# Nanobody mutations against Wag31

The target was the cell wall synthesis protein Wag31 from Arthrobacter, possibly a single domain of it: MRSSDISEVKFQPTRFREGYNVLEVDAFLDVAENALREWEAGRAGQLLSDDVIKQSFSATRFRDGYDQDQVDDFLNKVMFALRGYEKNTTKY

The starting binder was a 125-residue nanobody: QVQLQESGGGLVQAGGSLRLSCAASGHTSSIYNMGWFRQAPGKEREFVGAINLRAGVTSYADSVKDRFTISRDNAKNTVYLEMNNLKPEDTAVYYCAASRRFQLGMFDSDSDLYWGQGTQVTVSS

Numbering is sequential along each chain, with no antibody scheme. The site combined a hydrophobic helical patch (target V52, I53, L75, M79, F80) with an acidic edge (D69, D72, D73), polar N76 and a loop at Q55–F57. Binder CDR3 supplied most contacts, supported by CDR2 and by Y32 in CDR1.

All structures and outcomes here were computed rather than measured, and real binding may differ. Each design was built on and compared with the best one so far, called the reference.

## Design 1: R54S

Binder R54, in CDR2, rested against target F80. With serine there, the nanobody was predicted to bind more strongly, and this became the reference. S54 kept the F80 contact and added a hydrogen bond to target N76, while binder A55 reached target I53. A short hydroxyl side chain probably fitted this helix face better than a long, charged one.

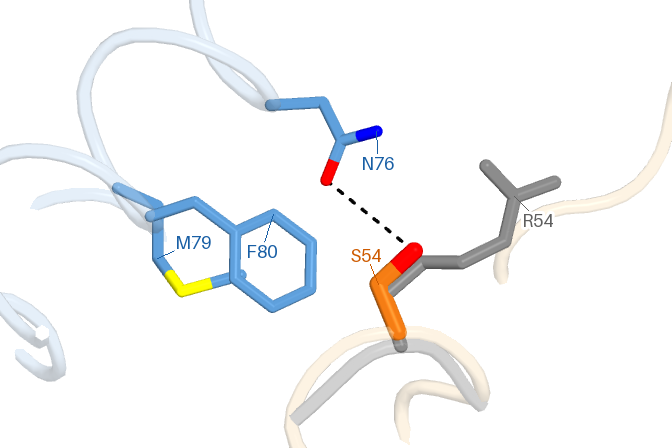
R54S near target N76, M79 and F80, with the old side chain gray, the new one orange and target residues blue. In every panel, a dashed line is a polar contact in that particular model; some don't hold up in repeat predictions, and the text doesn't count them.

## Design 2: R100T/F102Y/D112L

In CDR3, R100 grazed target D69 and D72, F102 lay among target I53, D72, L75, N76 and M79, and D112 sat near the like-charged target E18. The computed outcome was a large loss. Y102 lacked the M79 contact and the backbone hydrogen bond to D72, and neither T100 nor L112 engaged steadily. The added hydroxyl may have suited the hydrophobic patch poorly, though no mutation was isolated.

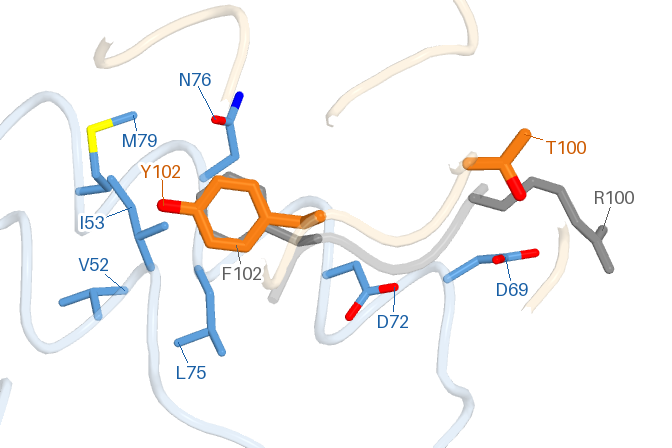
F102Y and R100T with target I53, D69, D72, L75 and M79.

## Design 3: Q103S/L104I/S111D

Binder Q103 hydrogen-bonded to the target V52 backbone and touched Q55, F57 and L75. Binder L104 paired backbones with target I53, and S111 had no steady partner. Grafting these CDR3 mutations onto the reference improved its modelled grip, and all were carried forward. S103 hydrogen-bonded to target S56 and the I53 and Q55 backbones, I104 added contact with target K54, and D111 stayed unengaged. A closer fit along the target loop was plausible, but the credit could not be divided.

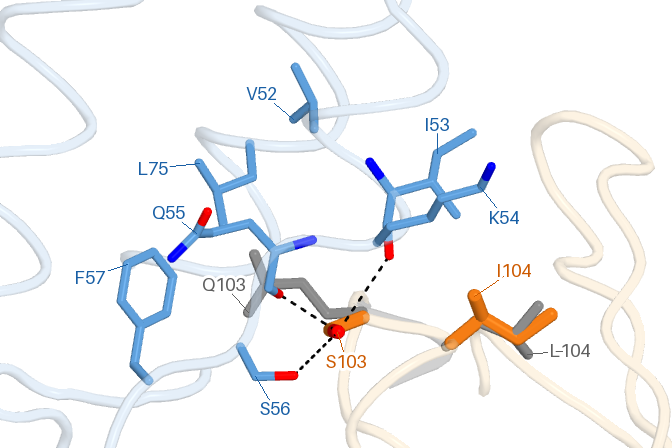
Q103S and L104I along target V52–F57 and L75.

## Design 4: T58F/G105T

Binder T58 in CDR2 had no steady contact, and G105 in CDR3 only brushed target I53, K54 and S56. Predicted binding showed a gain, making this the new reference. T105 leaned on target K54 and hydrogen-bonded to its backbone, whereas F58 found no partner. That made threonine the likelier contributor, although neither mutation was tested alone.

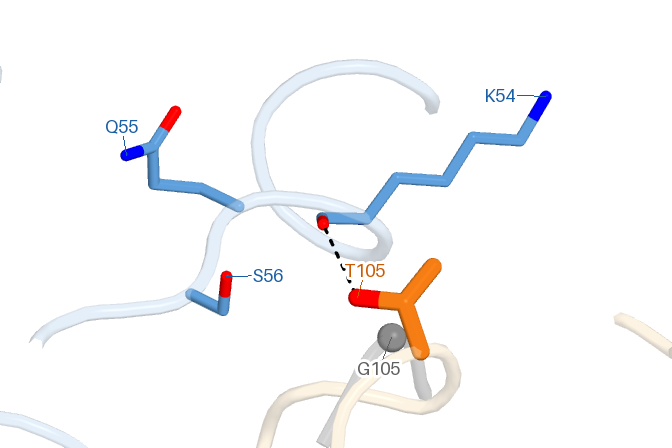
G105T beside target K54, Q55 and S56.

## Design 5: Y32N/I104L/T105N

Binder Y32 lay against target D72 and N76 and hydrogen-bonded to D73, while I104 and T105 held target I53 and K54. After these mutations, the complex was expected to form far less readily. L104 and N105 preserved the bonds to the target backbone, but L104 no longer nestled against I53, and N32 had no steady contact. Asparagine was probably too short to replace tyrosine.

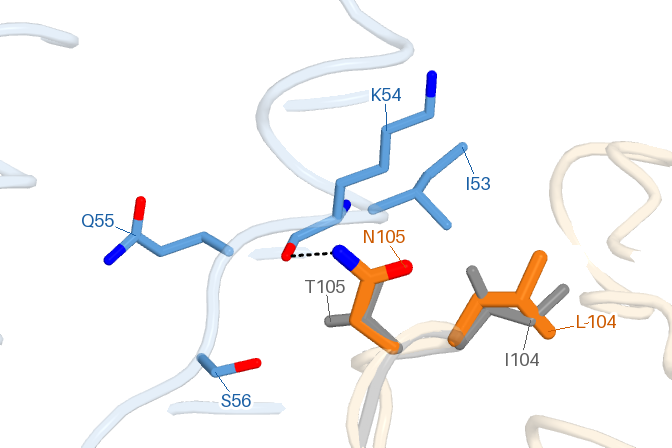
T105N and I104L along target I53–S56.

## Design 6: A55P/V57A/F102L

Binder A55 touched target I53 and M79 and made a backbone hydrogen bond to R83. Binder V57 also met I53, and F102 filled the hydrophobic patch. The mutated nanobody was predicted to bind far less strongly. P55 retained only the R83 bond, A57 scarcely reached the target, and L102 lost V52, I53 and M79. Thinning the cover over this patch from several sides at once may have caused the drop.

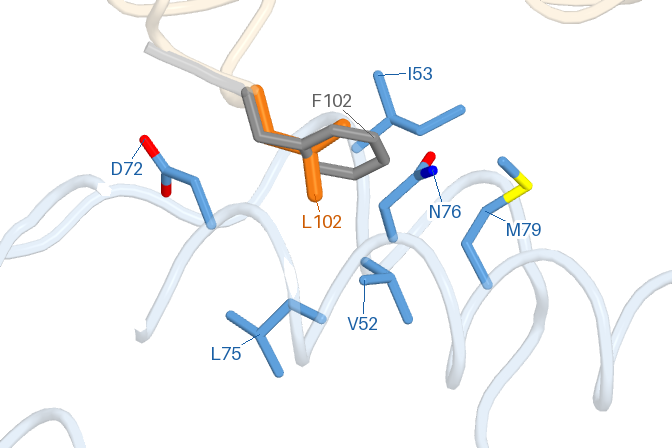
F102L among target V52, I53, L75 and M79.

## Design 7: Y32T/R100N/M106L

Binder Y32 bonded to target D73, R100 by now formed a salt bridge with target D69, and M106 in CDR3 touched target Y20 and S56. Against the reference, the predicted result was a heavy loss. No reliable arrangement of the complex emerged, so contacts could not explain it. Weaker pairing with the acidic edge was one possibility.

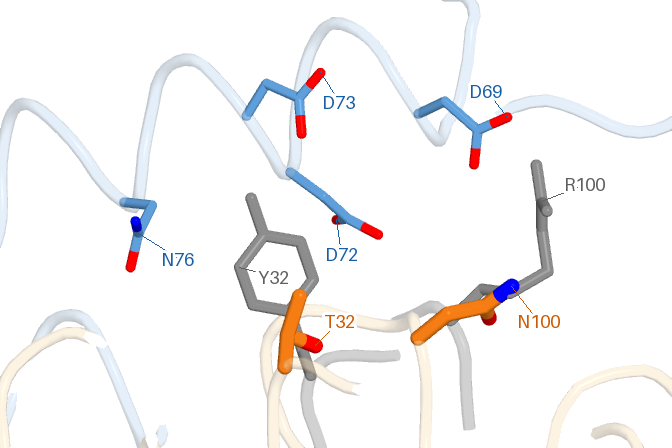
Y32T and R100N with target D69, D72, D73 and N76.

## Design 8: S54R/I104L

Binder S54 hydrogen-bonded to target N76, and I104 lay along target I53. Restoring the starting residues greatly loosened the modelled grip. L104 kept the I53 contacts, but R54 merely skimmed target N76 and F80. Losing the serine's hydrogen bond was the likelier cause, consistent with design 1.

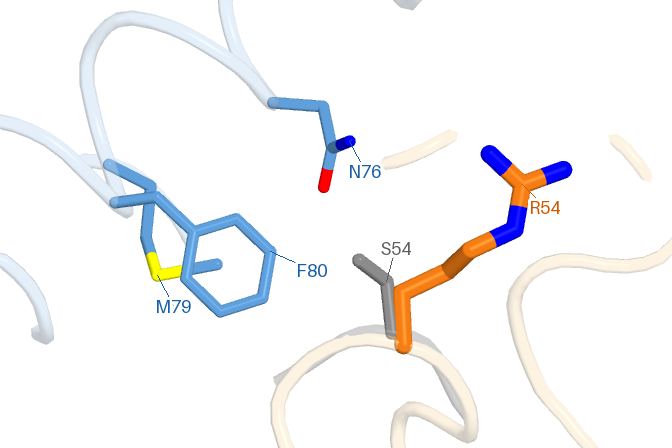
S54R near target N76, M79 and F80.

## Design 9: A55L/I104Q/T105R

Binder A55 sat against target I53 and M79, while I104 and T105 followed the target backbone at I53 and K54. Computed binding fell far below that of the reference. The nanobody could not be placed with confidence, leaving the cause unresolved. Larger side chains may have crowded this closely fitted region.

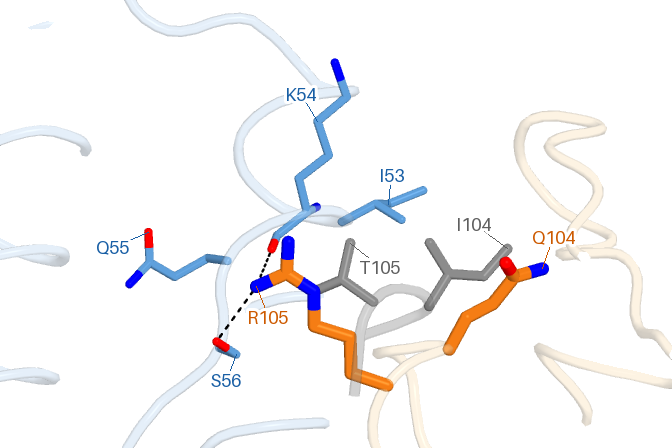
T105R and I104Q with target I53–S56.

## Design 10: S54R/A55L/R101V

Binder S54 bonded to target N76, and A55 touched target I53 and M79. R101 in CDR3 hydrogen-bonded to target Q68 and formed salt bridges with D69 and D72. The mutated complex was expected to form much less readily. Its geometry was too uncertain to read, but valine cannot form salt bridges, and arginine at 54 had already fared worse than serine.

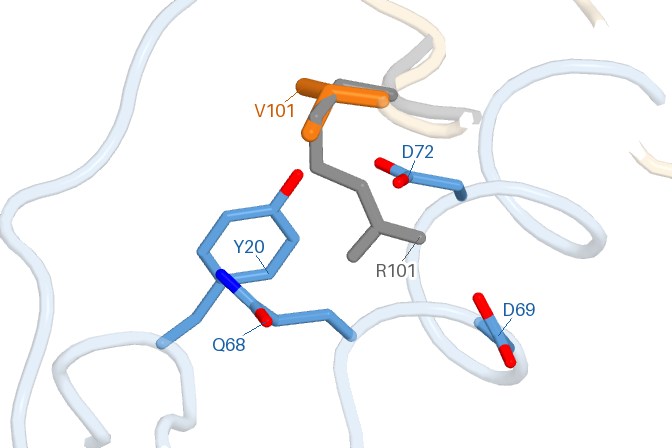
R101V, laid onto the earlier design's pose, with target Y20, Q68, D69 and D72.

## Design 11: Y32E/S103N

Binder Y32 engaged target D72, D73 and N76, and S103 bonded to the target Q55 backbone. With both replaced, predicted binding was far weaker. N103 kept that bond and added one to the target K54 backbone, but E32 had no steady contact. Binder S54 also lost its bond to target N76, and A55 left target I53 and M79. The acidic edge may have repelled the glutamate.

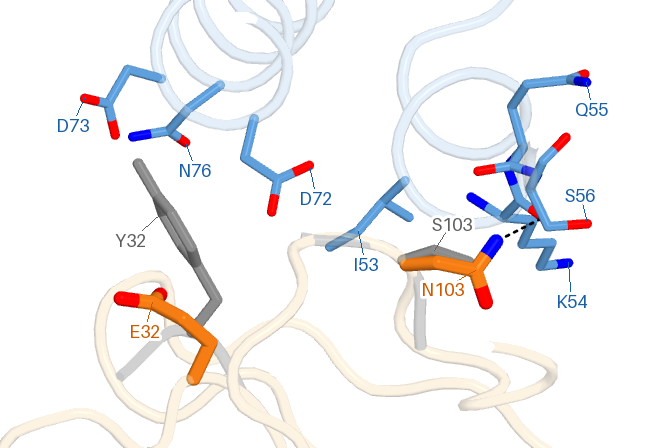
S103N and Y32E with target K54, Q55, S56, D72, D73 and N76.

## Design 12: A55W/D112R

Binder A55 contacted target I53, M79 and R83, while D112 remained near target E18. The computed outcome was a loss. W55 spread onto target F80 and hydrogen-bonded to N76 but gave up the backbone bond to R83, and R112 bonded to target Q68. The broader contacts did not explain the result, though accommodating tryptophan may have strained CDR2.

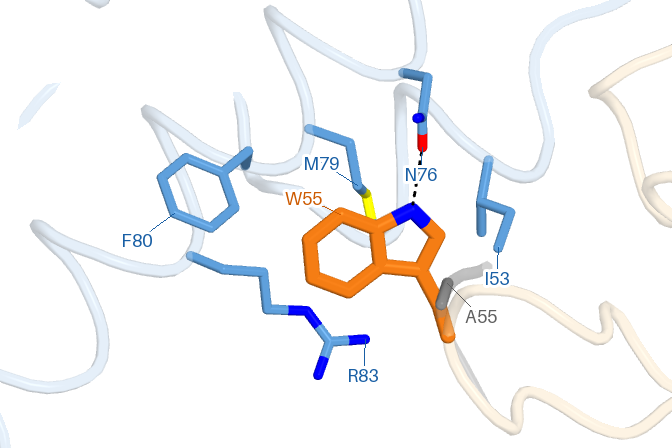
A55W among target I53, N76, M79, F80 and R83.

## Design 13: R101K

Binder R101 engaged target Q68, D69 and D72. Substituting lysine loosened the predicted grip. Despite its equal charge, K101 lost the salt bridges and made only glancing contacts. Arginine's reach and broad guanidinium group were probably what allowed it to span the aspartates.

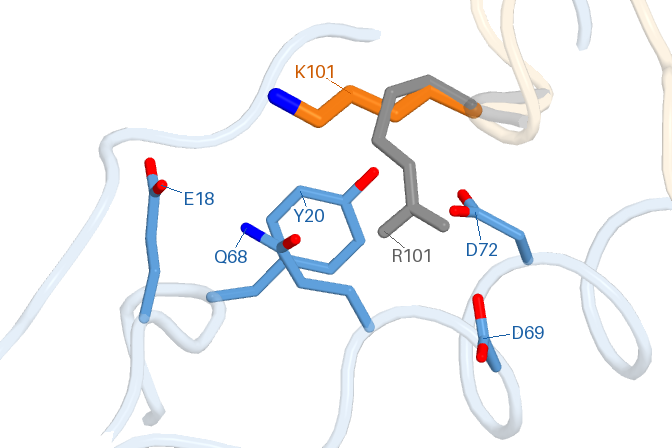
R101K with target E18, Y20, Q68, D69 and D72.

## Design 14: S54I

Binder S54 offered a hydrogen bond to target N76. Modelled binding of the isoleucine variant showed a large loss. I54 rested on target F80, but the bond was gone. Hydrophobic contact apparently could not compensate for removing the small hydroxyl side chain.

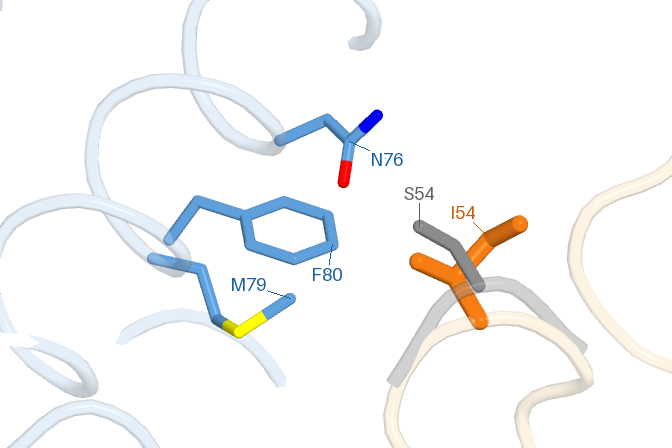
S54I near target N76, M79 and F80.

## Design 15: F102L

Binder F102 touched target V52, I53, D72, L75, N76 and M79. With leucine there, the complex was expected to form about as readily, and the reference was kept. L102 lost V52 and M79 but retained the rest, including the backbone bond to D72. An aromatic ring thus seemed dispensable, and the loss in design 6 probably involved A55P or V57A, alone or combined with F102L.

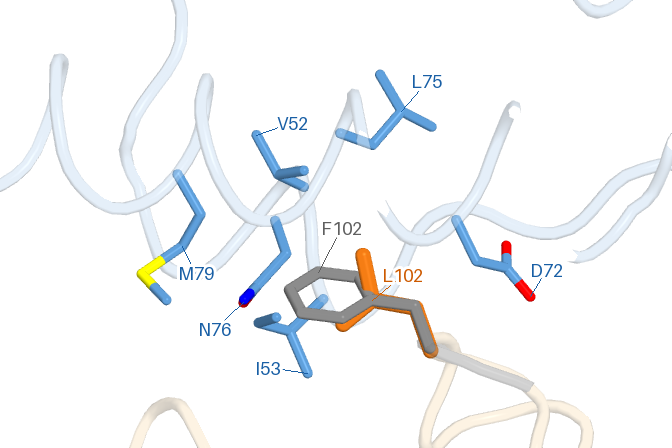
F102L with target V52, I53, D72, L75, N76 and M79.

## Design 16: Y32N/S54N/T105V

Binder Y32, S54 and T105 hydrogen-bonded to target D73, N76 and the K54 backbone, respectively. This variant was predicted to bind far less strongly. N32 disengaged, while N54 touched target F80 and V105 touched target K54. Each of the old hydrogen bonds had vanished, which likely mattered, although their shares could not be separated.

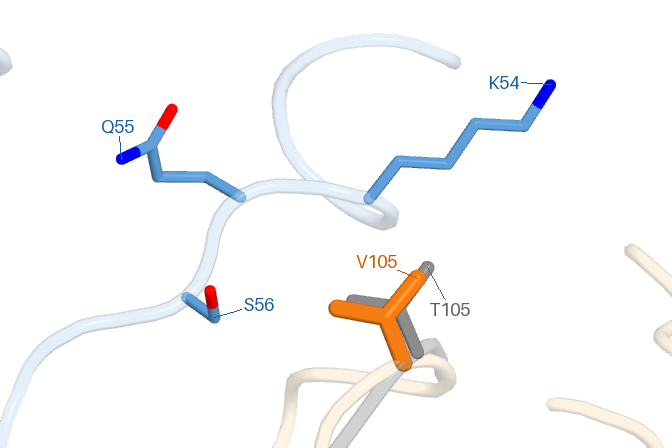
T105V beside target K54, Q55 and S56.

## R54S/T58F/Q103S/L104I/G105T/S111D

Design 4, which also carried the mutations of designs 1 and 3, was the best overall. It was predicted to bind far better than the start, with a confidently modelled interface.

Its sequence was: QVQLQESGGGLVQAGGSLRLSCAASGHTSSIYNMGWFRQAPGKEREFVGAINLSAGVFSYADSVKDRFTISRDNAKNTVYLEMNNLKPEDTAVYYCAASRRFSITMFDSDDDLYWGQGTQVTVSS

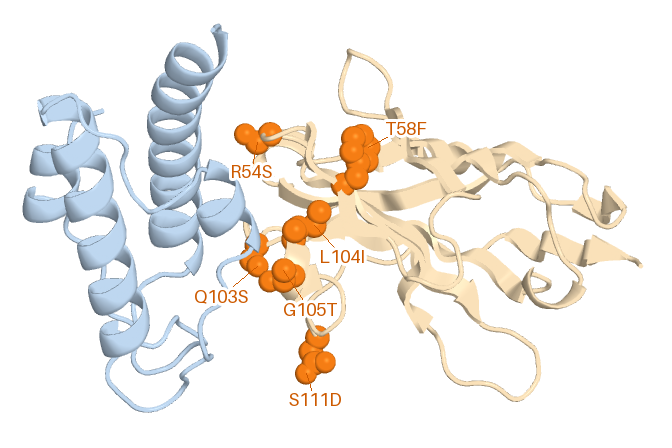
The final complex, with the target pale blue, the binder pale orange and side chains that differ from the start as orange spheres.

## What the predictions favored

At the target's acidic edge, the predictions favored binder Y32 and R101, with R100 alongside. Lysine was a poorer substitute at 101, and every design replacing Y32 fared much worse, although each carried other mutations.

Over the hydrophobic patch, they favored phenylalanine or leucine at binder 102, with A55 and V57 retained and serine at 54 bonding to target N76. Along target I53–Q55, they favored binder S103, I104 and T105, which hydrogen-bonded to the backbone. Binder F58 and D111 were carried along without a demonstrated role.

The predictions argued against larger side chains at binder 54 and, from combined mutations only, against bulk at 55, tyrosine at 102 and acid at 32. Preserving well-placed hydrogen bonds and salt bridges appeared to matter more than enlarging the contact surface.